# Fitting a nanobody to a LuxR-family regulator

A site that mixes greasy and charged side chains poses a chemical problem: a binder has to cover the hydrocarbon without stranding the polar groups beside it. Our target, a LuxR-family regulatory protein from Fodinibius (possibly just one domain of it), has such a site, with helical leucines and a tyrosine among lysine, glutamates and serines.

The target sequence is: MDREQKSSNQPSEKYTQALLKLSSREGEVLKLIIEDKTTSEIANDLHLSVRTIENHRYRICKKLNLRGRGALKRWIENVKSSTS

The starting nanobody is: QVQLQESGGGLVQAGGSLRLSCAASGHSIRIYDIGWFRQAPGKEREFVGAIENLGSRTSYADSVKDRFTISRDNAKNTVYLEMNNLKPEDTAVYYCAAREALRRGIRRESAYPYWGQGTQVTVSS

Modelled complex:
Amino acid sequence: MDREQKSSNQPSEKYTQALLKLSSREGEVLKLIIEDKTTSEIANDLHLSVRTIENHRYRICKKLNLRGRGALKRWIENVKSSTS
Amino acid sequence: QVQLQESGGGLVQAGGSLRLSCAASGHSIRIYDIGWFRQAPGKEREFVGAIENLGSRTSYADSVKDRFTISRDNAKNTVYLEMNNLKPEDTAVYYCAAREALRRGIRRESAYPYWGQGTQVTVSS
């Protein structure tokens, strides 16, 4: 229970650990981004506005401590390249 | 780490309905893909259906499509298998299983590391 670092190197575990930090709605948004959905598609899928999706994207970055332009994109690319 | 317990099995007449529950402990069920599998006496365990993590996307074996529905209640940390229009050939031990998301093979039992102990469903004619 106190040794999260020992098992955190697997890509699926990074996603799992992210989900534990996020709200359910934020997790749904992140999953759809990983699945290459556009912001408009995500808004339609979740019955939310584009502005609301952008707010969720901001909160995801904050909670995952992803700072700087492109940080979320690189994080997602890492997750996707390791799930094949 | 995640622990699963099925409940809700029993004896039911053909044409009847049952709802099975898969309750999780140790971790929030919302982060896992949950699969239902069943094994009839003398047969290989077979895929019944699955629900993806977080959301409501589901897939089903052809033999149960339109009769079975999987749903999740993340607040109760539980996934359900609603079985309608039951037939004698649905008689089996039903298992729920969990796996981490973003993996291939949601229909394959080998893709699931975490399993419940099973609950018996018997459909009489």

Numbering runs sequentially along each chain, without an antibody scheme. The structures, and every verdict on whether binding rises, falls or holds, come from computation rather than measurement. A script picks the mutations and applies them to the best design so far, which we call the baseline. All mutations are in the nanobody, whose binding loops are CDR1, CDR2 and CDR3.

## 1. What do R30Y, I31V, N53S and L54V do together?

The calculation favors them, and this design becomes the baseline. In CDR1, R30 hydrogen-bonds to the backbone of target L19 and L22, whereas Y30 only grazes target L19, S23, S24 and G27. V31 keeps the isoleucine's place against target T16, L19 and L20.

In CDR2, S53 gives up the asparagine's side-chain hydrogen bonds to target Y15 and K31 but keeps the backbone bond to K31. V54 covers target L19, G27 and E28, as leucine does. The contacts do not explain the gain, and no single mutation can claim it.

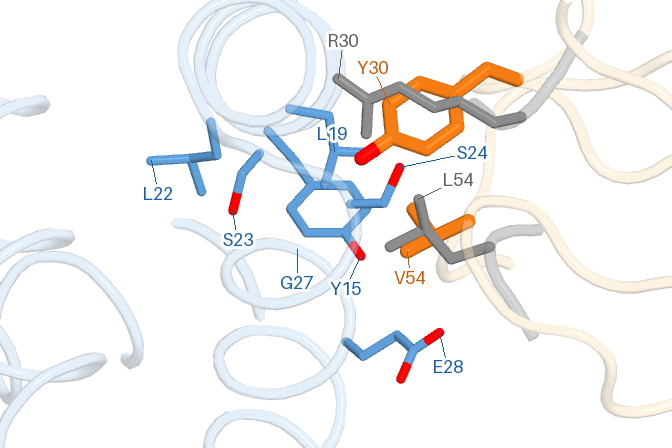
L54V and R30Y near target L19, S24, G27 and E28, with old side chains gray, new ones orange and target residues blue. Throughout, dashed lines are the polar contacts of just the one model drawn; the text goes by what most predictions agree on, which may be fewer bonds.

## 2. How do Y30L and R103Y fare?

This pair is disfavored. Leucine removes the lightly touching ring in CDR1, and tyrosine replaces a CDR3 arginine that hydrogen-bonds to target S12. The model finds no reliable binding position, so either change could be responsible.

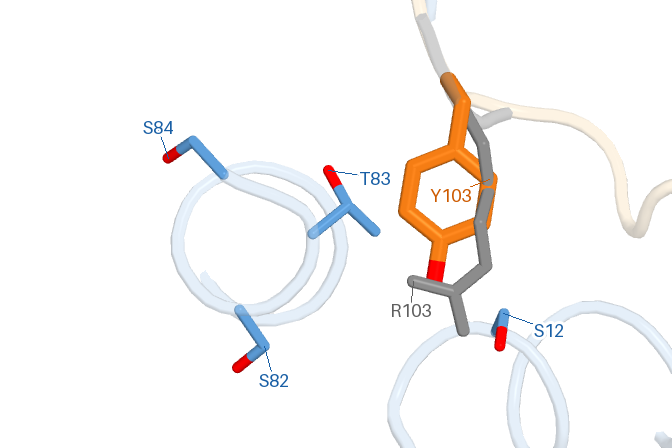
R103Y with target S12, S82, T83 and S84.

## 3. Does R104L make a difference?

The calculation is essentially indifferent, and the baseline keeps R104. This CDR3 arginine just brushes target S84, and leucine makes no lasting contact. The position seems peripheral to the interface.

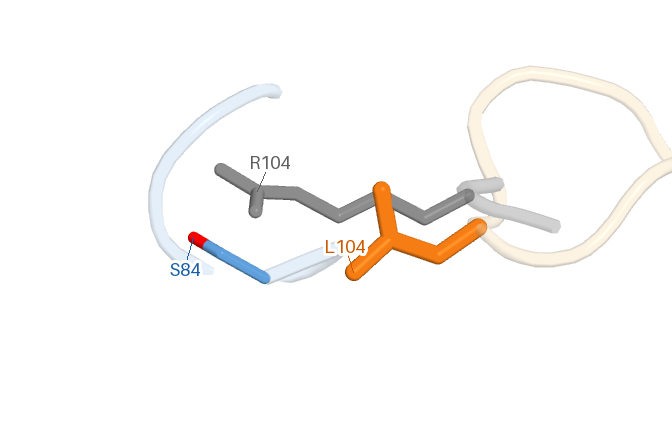
R104L beside target S84.

## 4. What about G55V with L102G?

The calculation strongly disfavors them, and the binder's placement becomes uncertain. In the baseline, CDR3's L102 rests against target Y15, I34 and T83, with a backbone hydrogen bond to T83. Glycine has no side chain to fill that space. Valine also adds bulk in CDR2, where G55 skims target E28, so the loss may have more than one source.

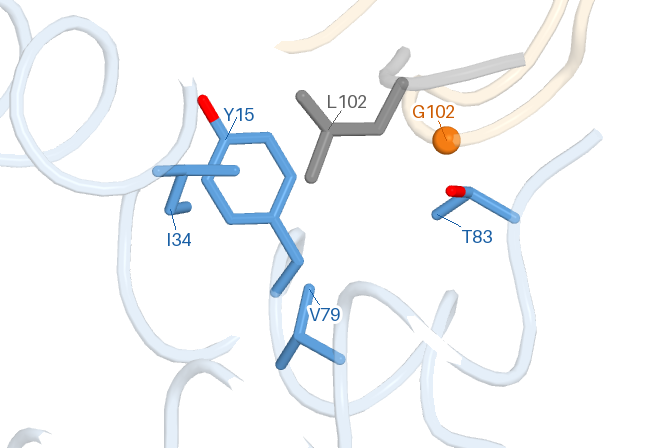
L102G laid onto the earlier design's pose, with target Y15, I34, V79 and T83.

## 5. What happens with R57S and E100D?

The design is disfavored. R57 in CDR2 forms a salt bridge with target E35, though it also lies near the like-charged target K31. Serine loses steady contact altogether. In CDR3, D100 still touches target S12 but lacks the glutamate's hydrogen bond to it. Both side chains get shorter, and either may fall short of its partner.

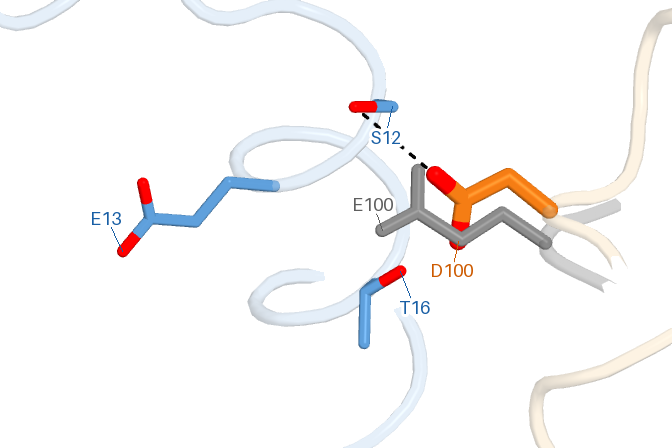
E100D with target S12, E13 and T16.

## 6. Where do Y30H, V31N, L102F and R103L lead?

They lead to a strongly disfavored design with no dependable pose. Histidine changes the ring at 30, and asparagine puts a polar amide where V31 meets target T16, L19 and L20. Phenylalanine enlarges the side chain facing target Y15 and I34, while L103 cannot make the arginine's hydrogen bond to target S12. These effects cannot be separated.

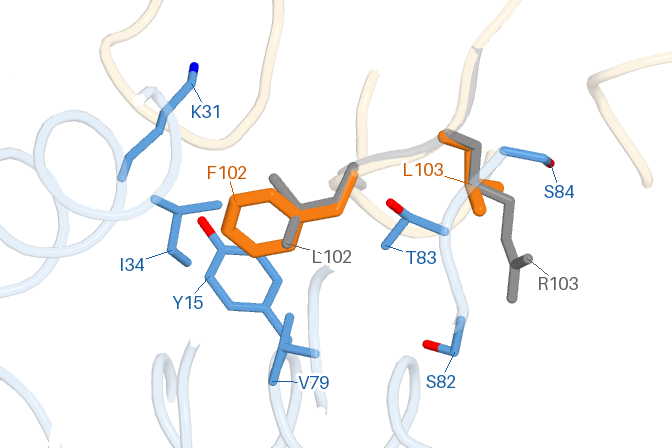
L102F and R103L laid onto the earlier design's pose, with target Y15, K31, I34 and T83.

## 7. How does R57Y compare?

Tyrosine is disfavored by the calculation. It holds no steady contact, so the salt bridge to target E35 goes, and binder L102 also loses touch with target I34. The arginine's attraction to E35 appears to outweigh any repulsion from target K31.

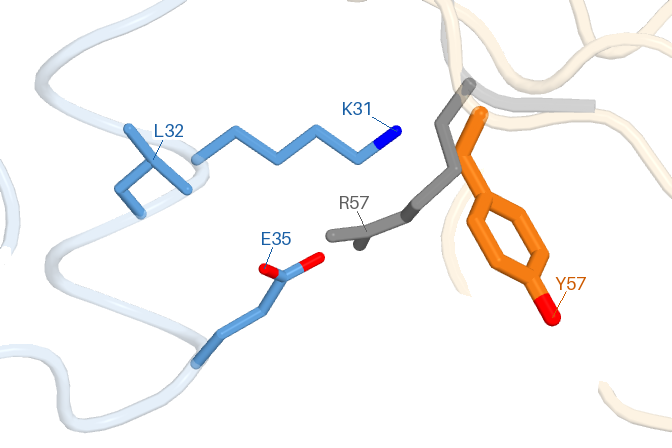
R57Y near target K31, L32 and E35.

## 8. What does A101P do in CDR3?

Proline is favored and joins the baseline. Alanine lies against target Y15, while proline reaches both Y15 and T16. Its neighbor, binder E100, also settles against target S12. The ring adds nonpolar surface and restricts the backbone, which may hold the loop in a useful shape.

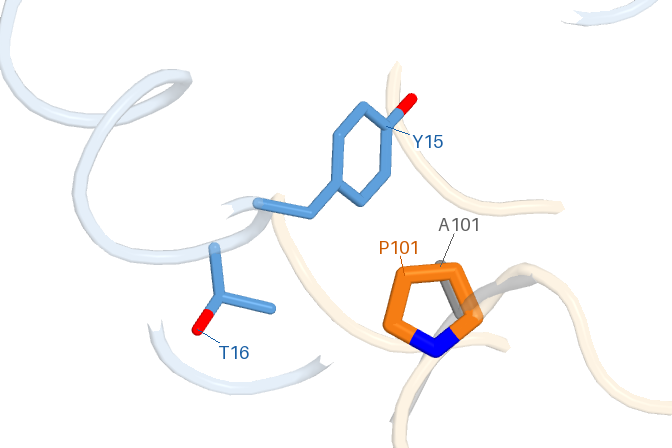
A101P with target Y15 and T16.

## 9. What follows from E100K?

The charge reversal is strongly disfavored. E100 nestles against target S12 and hydrogen-bonds to it, but with lysine the model cannot place the binder with confidence. A plausible reason is that lysine's amine donates hydrogen bonds and cannot accept them as a carboxylate does.

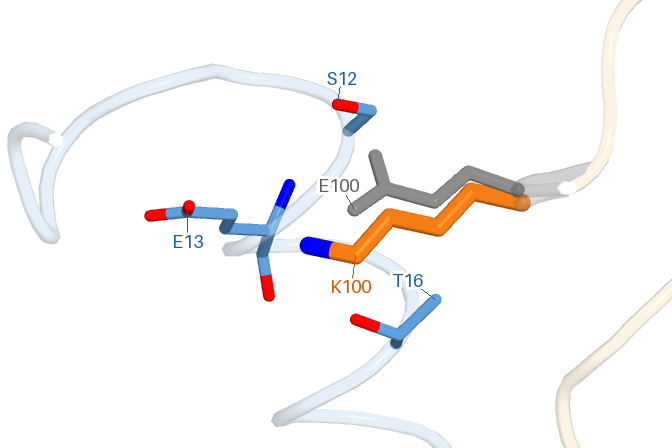
E100K laid onto the earlier design's pose, with target S12, E13 and T16.

## 10. How do S28P and V31I play out in CDR1?

The calculation favors the pair, and both carry forward. P28 sits against target L20, which serine only skims. The restored I31 meets target T16, L19 and L20, as valine does. More hydrocarbon beside these leucines is a reasonable explanation, but the whole pose also shifts.

Binder Y30 now hydrogen-bonds to the backbone of target L22, V54 reaches target K31, and framework N74 hydrogen-bonds to target S24. Meanwhile, P101 lets go of target T16, and L102 of target T83. Neither mutation can be credited alone.

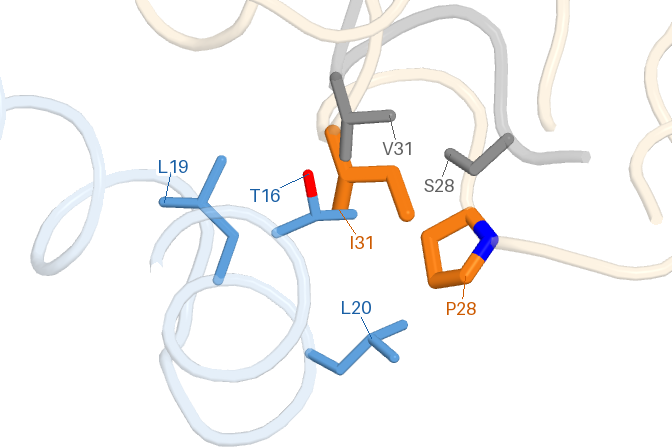
V31I and S28P with target T16, L19 and L20.

## 11. What does E100K do on this baseline?

It is disfavored here too, though less severely. E100 now hydrogen-bonds to target S12, T16 and the backbone of E13. Lysine trades those bonds for a salt bridge with target E13 and some contact with T16. The new charge pair apparently cannot repay the lost hydrogen bonds.

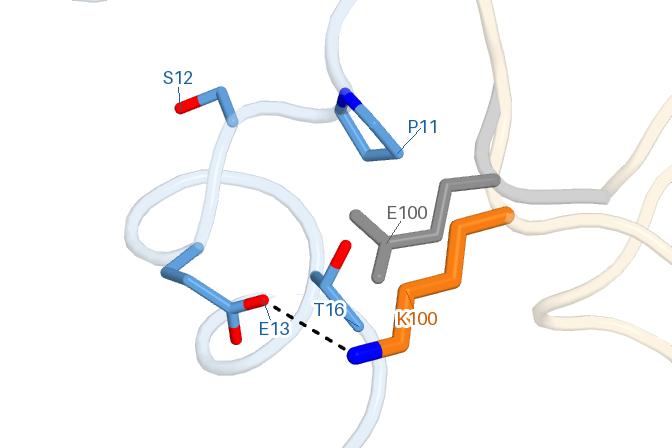
E100K with target P11, S12, E13 and T16.

## 12. Does R103S matter?

It does: the calculation disfavors serine. In this pose R103 only brushes target S12, and S103 has no persistent partner, while binder L102 regains target T83. These contacts say little about the decline, although the lost positive charge may contribute.

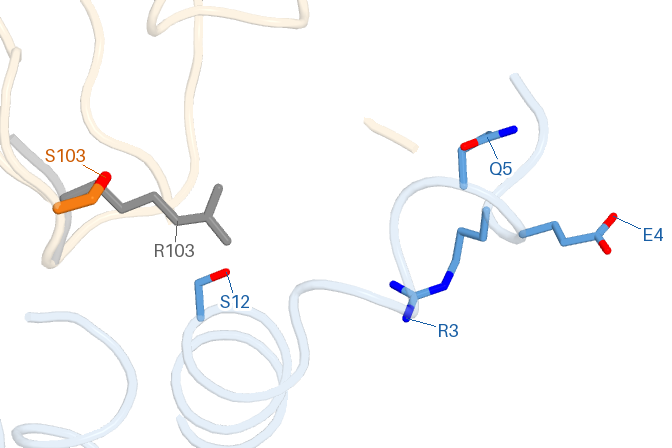
R103S with target R3, E4, Q5 and S12.

## 13. What comes of S53W, V54L, E100L and R103Y?

The combination is strongly disfavored and yields no trustworthy pose. In CDR2, it adds bulk where S53 bonds through its backbone to target K31 and V54 lies against target G27, E28 and K31. In CDR3, it removes the E100 carboxylate that bonds to target S12, E13 and T16, along with the charge at 103. Crowding and lost polar contacts could both play a part.

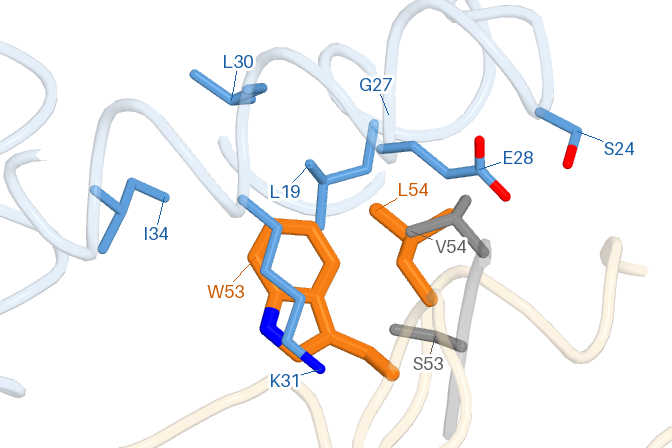
V54L and S53W with target L19, G27, E28 and K31.

## 14. And V54L by itself?

The calculation strongly disfavors it. Valine meets target G27, E28 and K31. Leucine spreads over target L19, S24, G27 and E28 and makes a backbone hydrogen bond to K31, while binder L102 picks up target T83. However, binder N74 loses its hydrogen bond to target S24.

Target G27 has no side chain, so a partner can sit close to the helix. Compact valine may suit that approach better, even though leucine touches plenty of surface.

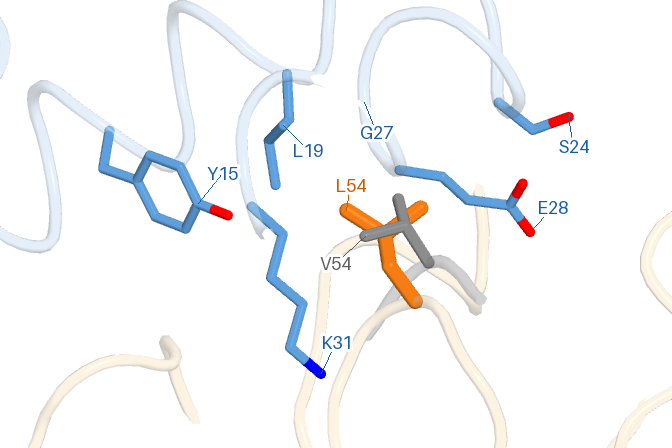
V54L with target L19, S24, G27, E28 and K31.

## 15. How is R103K received?

Lysine is favored, giving a new baseline. Where arginine grazes target S12, K103 lies along target E13 and forms a salt bridge with it. Binder P101 also recovers target T16. Since arginine is positive too, the gain probably comes from where lysine can put its charge.

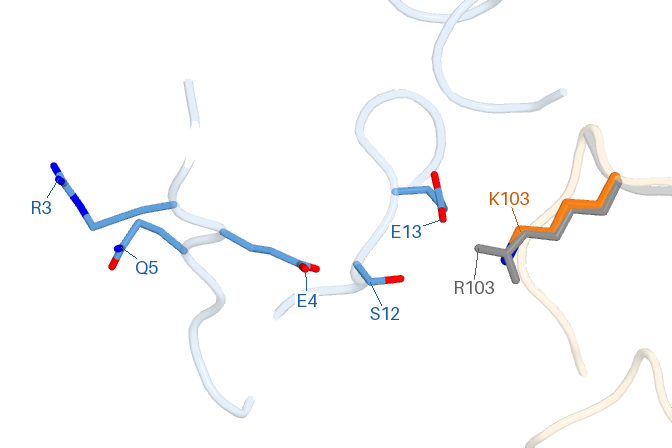
R103K with target S12 and E13, alongside R3, E4 and Q5.

## 16. What do V54L and E100L do as a pair?

This design is strongly disfavored. L54 keeps most of the valine's contacts but loses target S24. L100 touches target S12 and T16 without the glutamate's hydrogen bonds to them or to the E13 backbone. Elsewhere, binder H27 parts from target P11, N74 from target S24, and P101 from target T16.

Removing the like-charge encounter with target E13 does not rescue the design. V54L is costly alone on the previous baseline, so the share due to E100L is unclear.

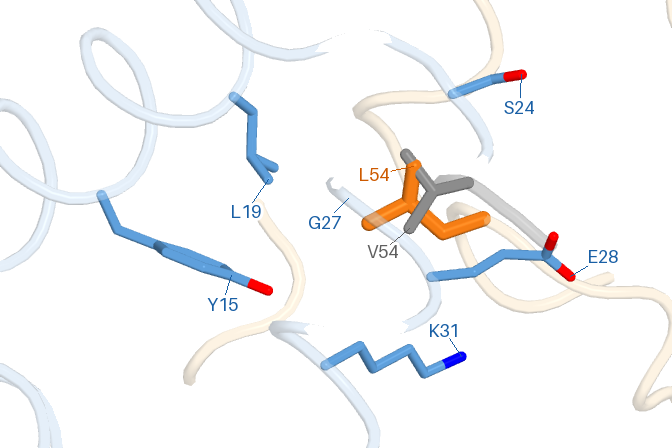
V54L with target Y15, L19, S24, G27, E28 and K31.

## 17. What is the effect of L102T?

Threonine is strongly disfavored by the calculation. L102 rests against target Y15, K31 and I34, and the shorter, more polar T102 holds none of them steadily. Binder H27 moves from target P11 to L20, and K103 gains target T83. V54 loses target L19, and E100 its bond to the target S12 backbone. The leucine seems to brace the wider interface.

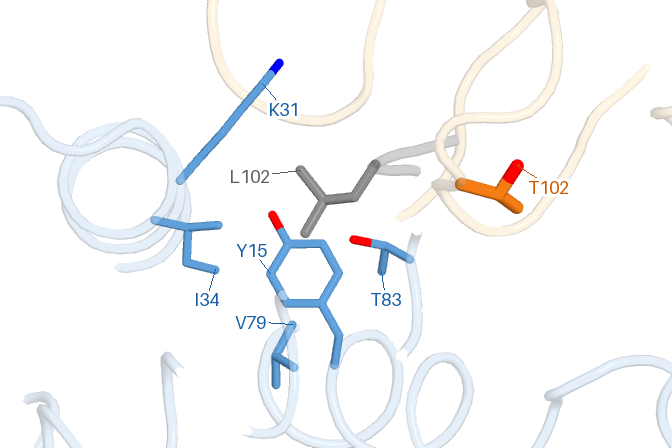
L102T with target Y15, K31, I34 and T83.

## 18. And what of L102Y?

The calculation strongly disfavors tyrosine as well. It keeps target Y15 and I34, adds T83, and exchanges the leucine's packing against K31 for a hydrogen bond to that residue's backbone. Binder H27 again moves from target P11 to L20, while E100 loses its bond to the target S12 backbone and its close fit against E13. The larger ring may find room only by displacing the rest of the loop.

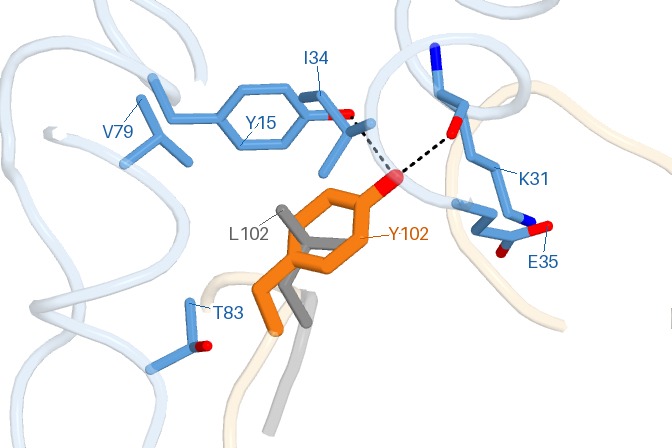
L102Y with target Y15, K31, I34, E35 and T83.

## What the predictions favor

The best design is number 15, which carries S28P, R30Y, N53S, L54V, A101P and R103K, with I31 back as it began. The calculation strongly favors it over the start and models its interface with confidence.

Its sequence is: QVQLQESGGGLVQAGGSLRLSCAASGHPIYIYDIGWFRQAPGKEREFVGAIESVGSRTSYADSVKDRFTISRDNAKNTVYLEMNNLKPEDTAVYYCAAREPLKRGIRRESAYPYWGQGTQVTVSS

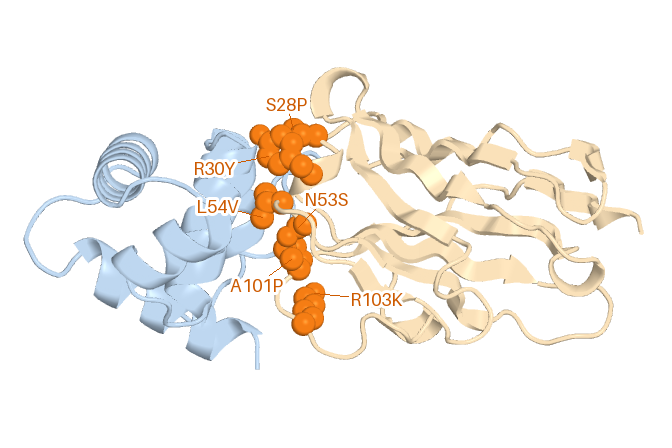
The final complex, with the target pale blue, the binder pale orange and side chains that differ from the start as orange spheres.

The predictions favor nonpolar side chains of the right size along the target's helices. Position 54 needs compact valine over target G27, and 102 needs leucine against target Y15, K31 and I34. P101 covers target Y15 and T16. P28 and I31 cover the patch around target L19 and L20, though their support comes from a joint change.

Around that core, the predictions favor well-placed polar groups. E100 hydrogen-bonds to target S12, T16 and the E13 backbone, K103 pairs with target E13, and R57 with target E35. Binder H27, Y30, E52, S53 and N74 add polar contacts, but none is tested alone. Position 104 appears tolerant.

The changes to avoid are leucine at 54, threonine or tyrosine at 102, and loss of the acid at 100 or the positive charge at 57 or 103. In these models, a new contact is seldom worth having if it displaces the hydrogen bonds already in place.